Student: The target is a MerR-family transcriptional regulator from Pseudomonadota: MKLLDISVFSELSGVSPSILRYYEEIGLIHSVARKELRLQFDTQVTTQHALISLGKMAGFSLEKIKGMLAKDGTPQ

The starting nanobody, numbered sequentially along its chain, is: QVQLAETGGGLVQPGGARTLSCAASESITSLYAMGWYRQAPGKPRELVAEIDDSGRKYYGDSLKGRFTISRDNAANTVNLQMNNLAPEDTALYYCNAIRIRRGEISPYWGQGTQVTVSS

Structure prediction before any mutation:
Amino acid sequence: MKLLDISVFSELSGVSPSILRYYEEIGLIHSVARKELRLQFDTQVTTQHALISLGKMAGFSLEKIKGMLAKDGTPQ
Amino acid sequence: QVQLAETGGGLVQPGGARTLSCAASESITSLYAMGWYRQAPGKPRELVAEIDDSGRKYYGDSLKGRFTISRDNAANTVNLQMNNLAPEDTALYYCNAIRIRRGEISPYWGQGTQVTVSS
Repeated sequence: MKLLDISVFSELSGVSPSILRYYEEIGLIHSVARKELRLQFDTQVTTQHALISLGKMAGFSLEKIKGMLAKDGTPQ
Repeated sequence: QVQLAETGGGLVQPGGARTLSCAASESITSLYAMGWYRQAPGKPRELVAEIDDSGRKYYGDSLKGRFTISRDNAANTVNLQMNNLAPEDTALYYCNAIRIRRGEISPYWGQGTQVTVSS
């Protein structure tokens, strides 16, 4: 499993660690592990962050974006 | 409308130490997080340190434990202790604050204070 530390994710995304922690606390993104109390993410979290950024640019609230991401199953 | 004022910048010799302070226009206990970023000429701005309302601290990887962030509620400041300074630490240092209310995330920035490490 490839792990992305919250500090590295912060640098890659341009989003402060505390905002990423807030995103995790409200369920917008999900950590997969902790190393010495530091959140660790699957590398797919960068895709989730890109979707969050797009939703914010479109004017959606974080709560709305969370609902959209949770329903991103594949009903055909 | 959170206003941030940095102090403590200036010229320092290699190996020296310096403390930066950031005063906020409202109580820092009402802010979700505060921290420090820096930007050297020709480089992107990078995280130095951040402390949140629960006291969790985050540091940039390149700092190797030389910097310590702390919160002083009585003085209403967030402080950055910088030790063993080197020329590569020369940068404009910015205070940052994050307010979150009703799911709205609002960042605030100070004007920056210059730290210059030279022989």

Tutor: All structures and binding effects here are computed estimates that experiments would have to confirm.

Student: Do A33V and Y58F in the binder hurt or help binding?

Tutor: They are predicted to hurt. V33 sits more snugly against target S18, while the ring at 58, without its hydroxyl, keeps target P17 but trades I6 for S7. Either replacement could be responsible.

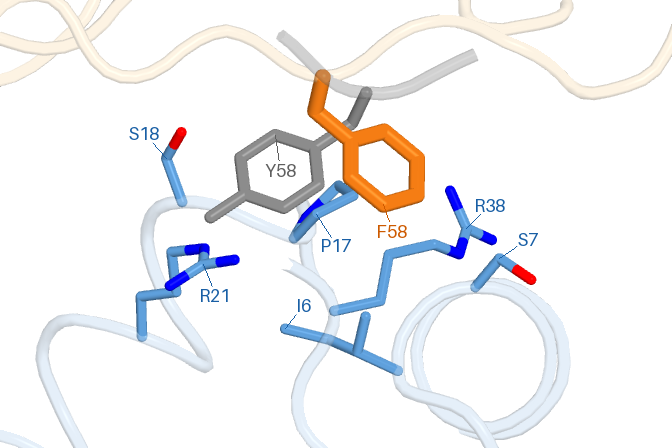
Y58F, with the old side chain gray, the new one orange, and target residues including I6, S7 and P17 blue. Throughout, dashed lines are the polar contacts of just the one model drawn; the description keeps to bonds found in a majority of the models.

Student: Do R56V in CDR2 and G103R in CDR3 reduce binding?

Tutor: No, predicted binding holds. V56 escapes a like charge, target R21, and meets target L37. R103 pairs with target E63 but approaches the target's positive K66, so gains and costs may cancel. The starting design remains the current lead.

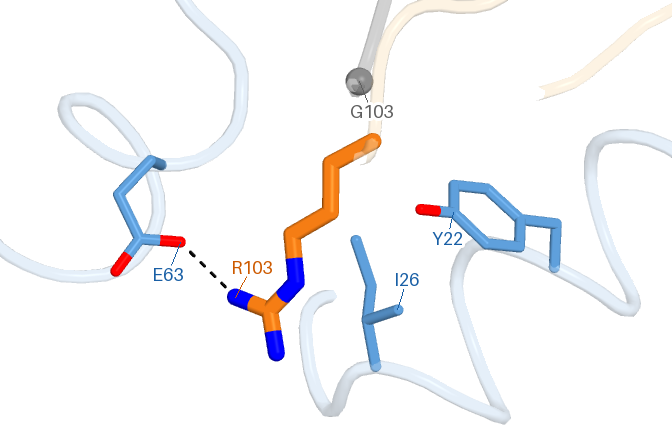
G103R beside target Y22, I26 and E63.

Student: Up, down or flat for A33M, E50N and Y58G?

Tutor: Far down, by prediction. This variant has no reliable placement on the target. It plausibly misses E50's hydrogen bonds to target S16 and S18, and Y58's ring against target I6 and P17.

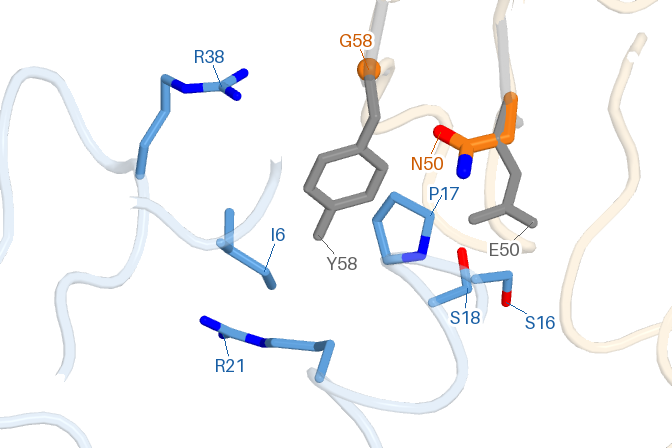
E50N and Y58G laid onto the earlier pose, near target I6, S16, P17 and S18.

Student: What is the impact of Y32S in CDR1 with E50Q in CDR2?

Tutor: Computed binding strength falls steeply, leaving the complex uncertain. Serine probably cannot cover target Y22 or reach E25 as tyrosine does, and neutral glutamine may accept the target serines' hydrogen bonds less well.

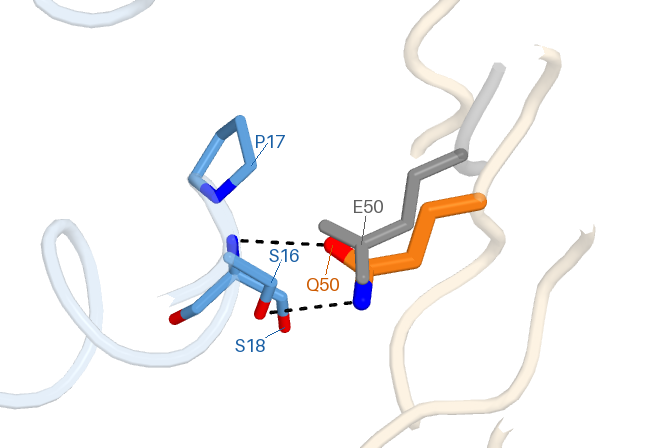
E50Q beside target S16, P17 and S18.

Student: Do R56L and I105T hurt or help?

Tutor: They help in the prediction, making this variant the current lead. L56 rests on target L37, probably relieving repulsion from target R21. The smaller T105 keeps target I19 and Y22 but gives up Y23 and L62. Nearby, new hydrogen bonds join the binder's G103 backbone to target Y22, and binder E104 to the target's L62 backbone.

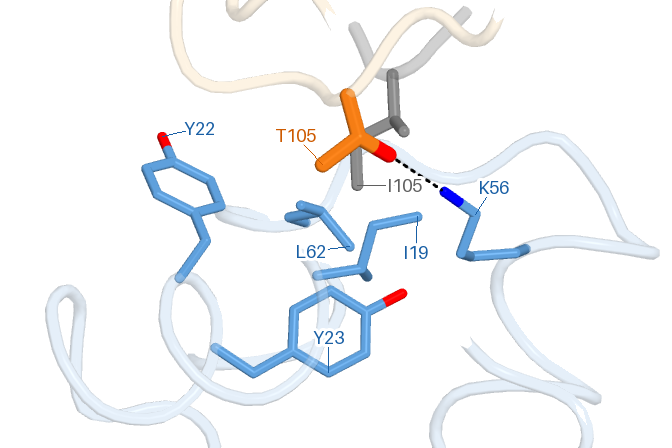
I105T among target I19, Y22, Y23 and L62.

Student: Do E50T and Y58W reduce binding?

Tutor: Yes, a large loss is predicted, with no dependable bound structure. Threonine may be too short to reach target S16 and S18, and tryptophan too bulky beside target P17.

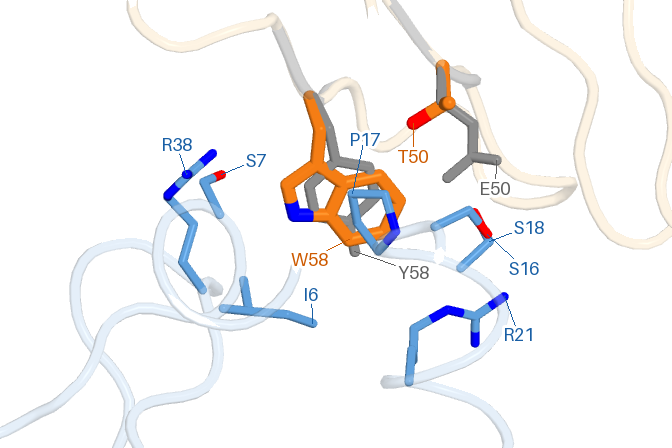
Y58W and E50T laid onto the earlier pose, near target I6, S16, P17 and S18.

Student: Which way does binding go with L56K, Y58F and T105R?

Tutor: Sharply down in the model, and the contacts cannot be trusted. Positive charges replace side chains touching the target's hydrophobic L37 and I19, a likely mismatch, though Y58F may contribute.

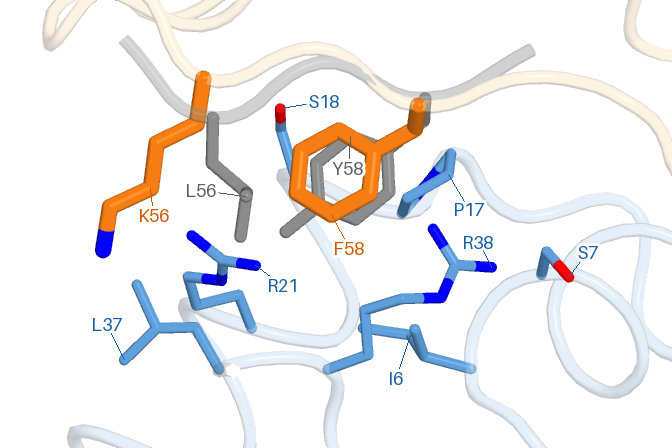
Y58F and L56K near target P17, R21, L37 and R38.

Student: How do K57D and T105W affect binding strength?

Tutor: It is predicted to increase, and both enter the current lead. Where lysine only grazes target R38, D57 forms a salt bridge and a backbone hydrogen bond. W105 keeps target I19, leaves Y22 and hydrogen-bonds to Y23, a setting that appears to suit a large ring with a polar NH. Binder E104 also pairs with target K56.

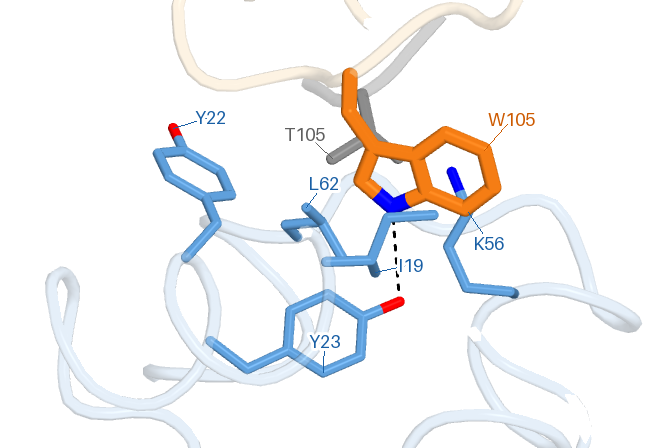
T105W among target I19, Y22, Y23 and K56.

Student: Do Y32K and E50D help or hurt?

Tutor: They hurt predicted binding. K32 makes a salt bridge with target E25 but loses tyrosine's contacts with target S18 and R21. The shorter D50 holds target S18 but not S16, and binder D53 loses its salt bridge to target R21.

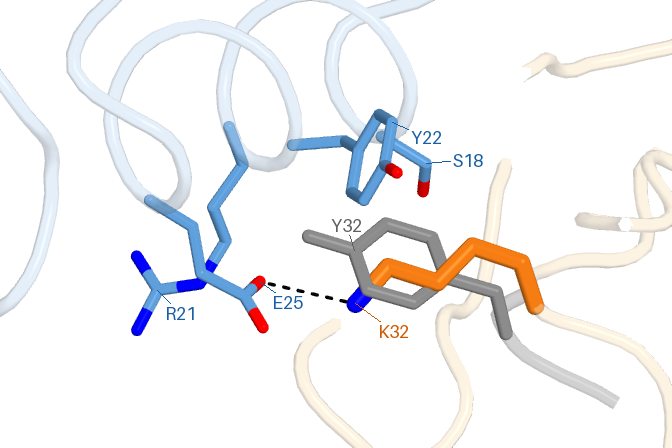
Y32K beside target S18, R21, Y22 and E25.

Student: Do D52E and E104T reduce binding?

Tutor: Yes, modelled binding drops. E52 preserves the salt bridge to target R21, but T104 gives up glutamate's salt bridge to target K56, its contact with S61 and its hydrogen bond to the L62 backbone. A short, neutral side chain seems poorly suited there. Binder Y32 also loses its hydrogen bond to target E25, so the cost may be shared.

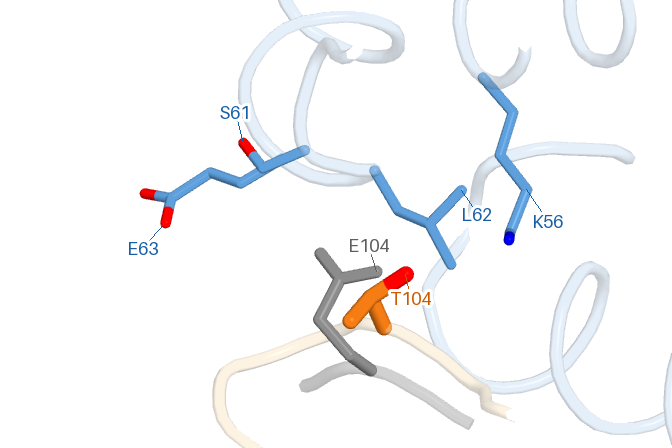
E104T beside target K56, S61 and L62.

Student: Is binding up, down or flat with Y32K, A33G and P107E?

Tutor: Up in the prediction, and all three join the current lead. K32 again pairs with target E25, this time staying against S18, despite the target's positive R21 nearby. G33 and E107 hardly reach the target, so contacts do not fully explain the gain. E50D may account for the earlier loss with Y32K, or the new companions may make lysine useful.

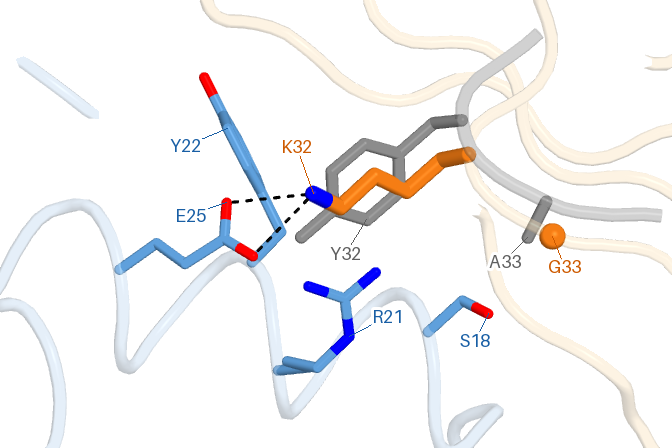
Y32K and A33G near target S18, R21, Y22 and E25.

Student: What impact do E50S, L56A and Y59E have on binding strength?

Tutor: It is expected to decrease. S50 still touches target P17 but loses both hydrogen bonds to S18, probably for lack of reach and charge. A56 stays on target L37 with less hydrophobic surface to offer, and position 59 only brushes target S7, before and after. Binder D57 also loses its salt bridge to target R38.

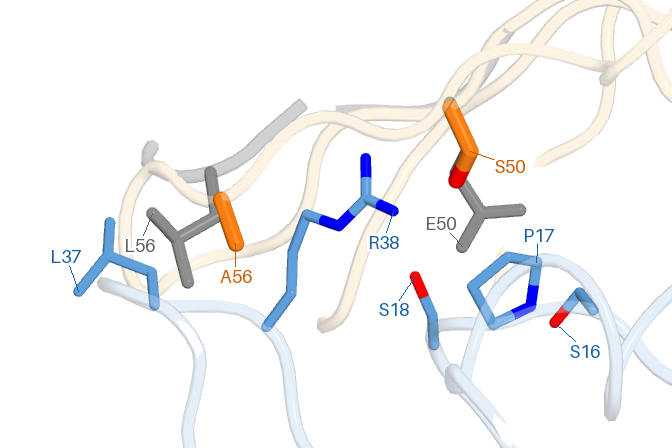
E50S and L56A near target P17, S18, L37 and R38.

Student: Do D52G and I100L hurt or help?

Tutor: They hurt computed binding. Glycine has no side chain to lie against target R21 or answer its charge, so that salt bridge disappears. L100 rests on target Y22 just as isoleucine does, which makes D52G the likelier cause, although the variant does not isolate it.

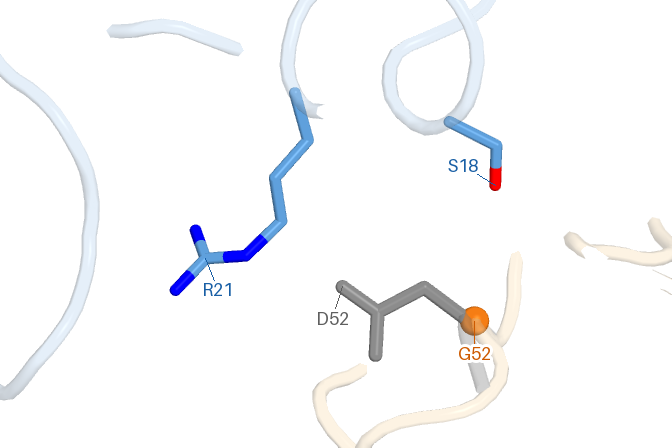
D52G beside target S18 and R21.

Student: Does D52E with E107D reduce binding?

Tutor: No, binding is predicted to hold, and the current lead stays unchanged. E52 keeps the salt bridge to target R21 while drawing near the target's negative E25. D107 has no lasting contact, where glutamate only skims target S16. Either acid seems acceptable at 52, which points toward E104T in the earlier variant containing D52E.

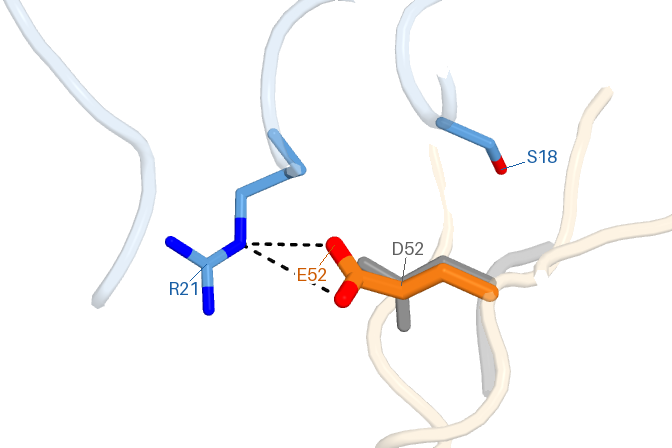
D52E beside target S18 and R21.

Student: Up, down or flat for D52I, L56K and G103D?

Tutor: Far down in the model. Neutral I52 loses the salt bridge to target R21, and binder K56 largely withdraws from target L37. D103 keeps the backbone hydrogen bond to target Y22. Binder E50 now pairs with target R21 and releases the S18 backbone, while binder L47 leaves target P17, suggesting a wider shift of the interface.

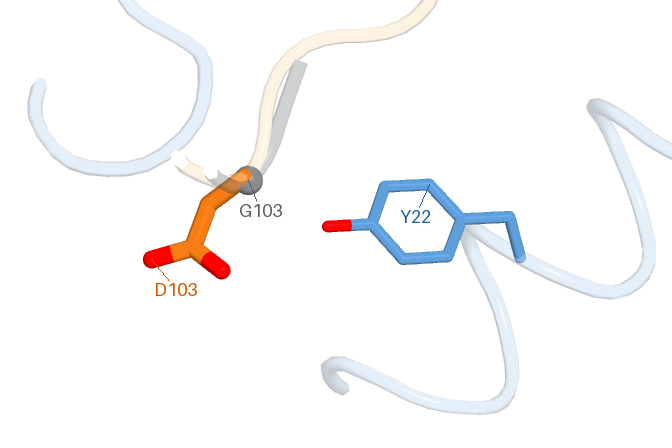
G103D beside target Y22.

Student: How do K32T and I98L affect binding strength?

Tutor: A large decrease is predicted. T32, short and uncharged, loses both the salt bridge to target E25 and the contact with Y22. L98 keeps target I19 but leaves S16 and S18, perhaps because its side chain branches farther from the backbone. Binder E104 also parts from target K56 and S61.

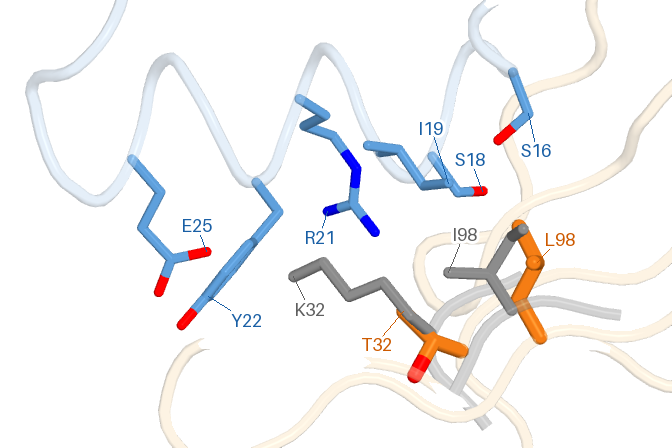
I98L and K32T among target S16, S18, I19, Y22 and E25.

Student: Do E50R and Y58L help or hurt?

Tutor: They hurt predicted binding badly, and no trustworthy complex emerges. Arginine cannot accept hydrogen bonds from target S18 as glutamate does, and might repel target R21. Leucine lacks the broad ring that spans target I6, P17 and R38.

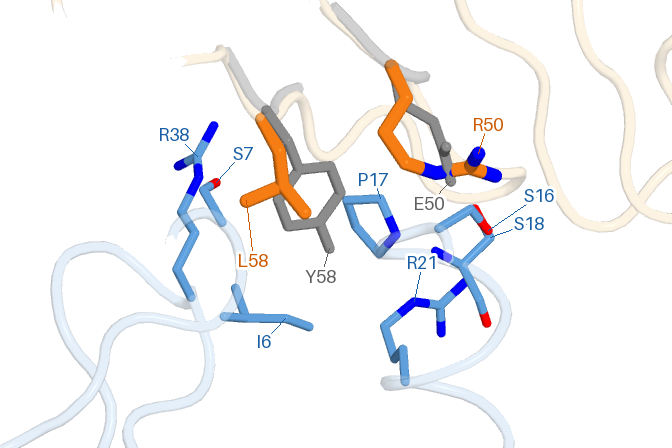
Y58L and E50R laid onto the earlier pose, near target I6, P17, S18, R21 and R38.

Student: Which design is best overall?

Tutor: The current lead, carrying Y32K, A33G, R56L, K57D, I105W and P107E, is predicted to bind far better than the start. Its sequence is: QVQLAETGGGLVQPGGARTLSCAASESITSLKGMGWYRQAPGKPRELVAEIDDSGLDYYGDSLKGRFTISRDNAANTVNLQMNNLAPEDTALYYCNAIRIRRGEWSEYWGQGTQVTVSS

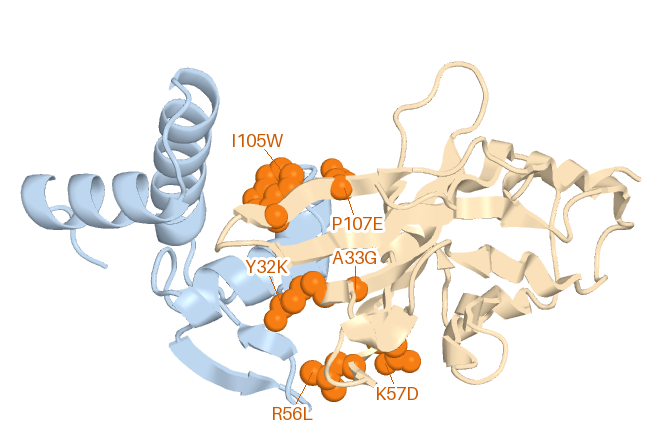
The whole final complex, with the target pale blue, the binder pale orange and the side chains that differ from the start as orange spheres.

Student: What does this target want from a binder?

Tutor: The predictions favor glutamate at binder position 50, hydrogen-bonded to target S18, and tyrosine at 58, spread over target I6 and P17. Every variant replacing either fares worse, though always alongside other replacements. They also favor complementary charges: acids at binder 52 and 53 for target R21, at 57 for target R38 and at 104 for target K56. Binder position 32 seems to need a long side chain, lysine or tyrosine, that reaches target Y22 and E25.

Hydrophobic contacts complete the modelled interface, with binder L56 on target L37, I98 on target I19, I100 on target Y22, and W105 against target I19 and Y23. The predictions argue against short side chains at binder 32 or 50, losing the acid at 52 or 104, and positive charges at 50, 56 or 105.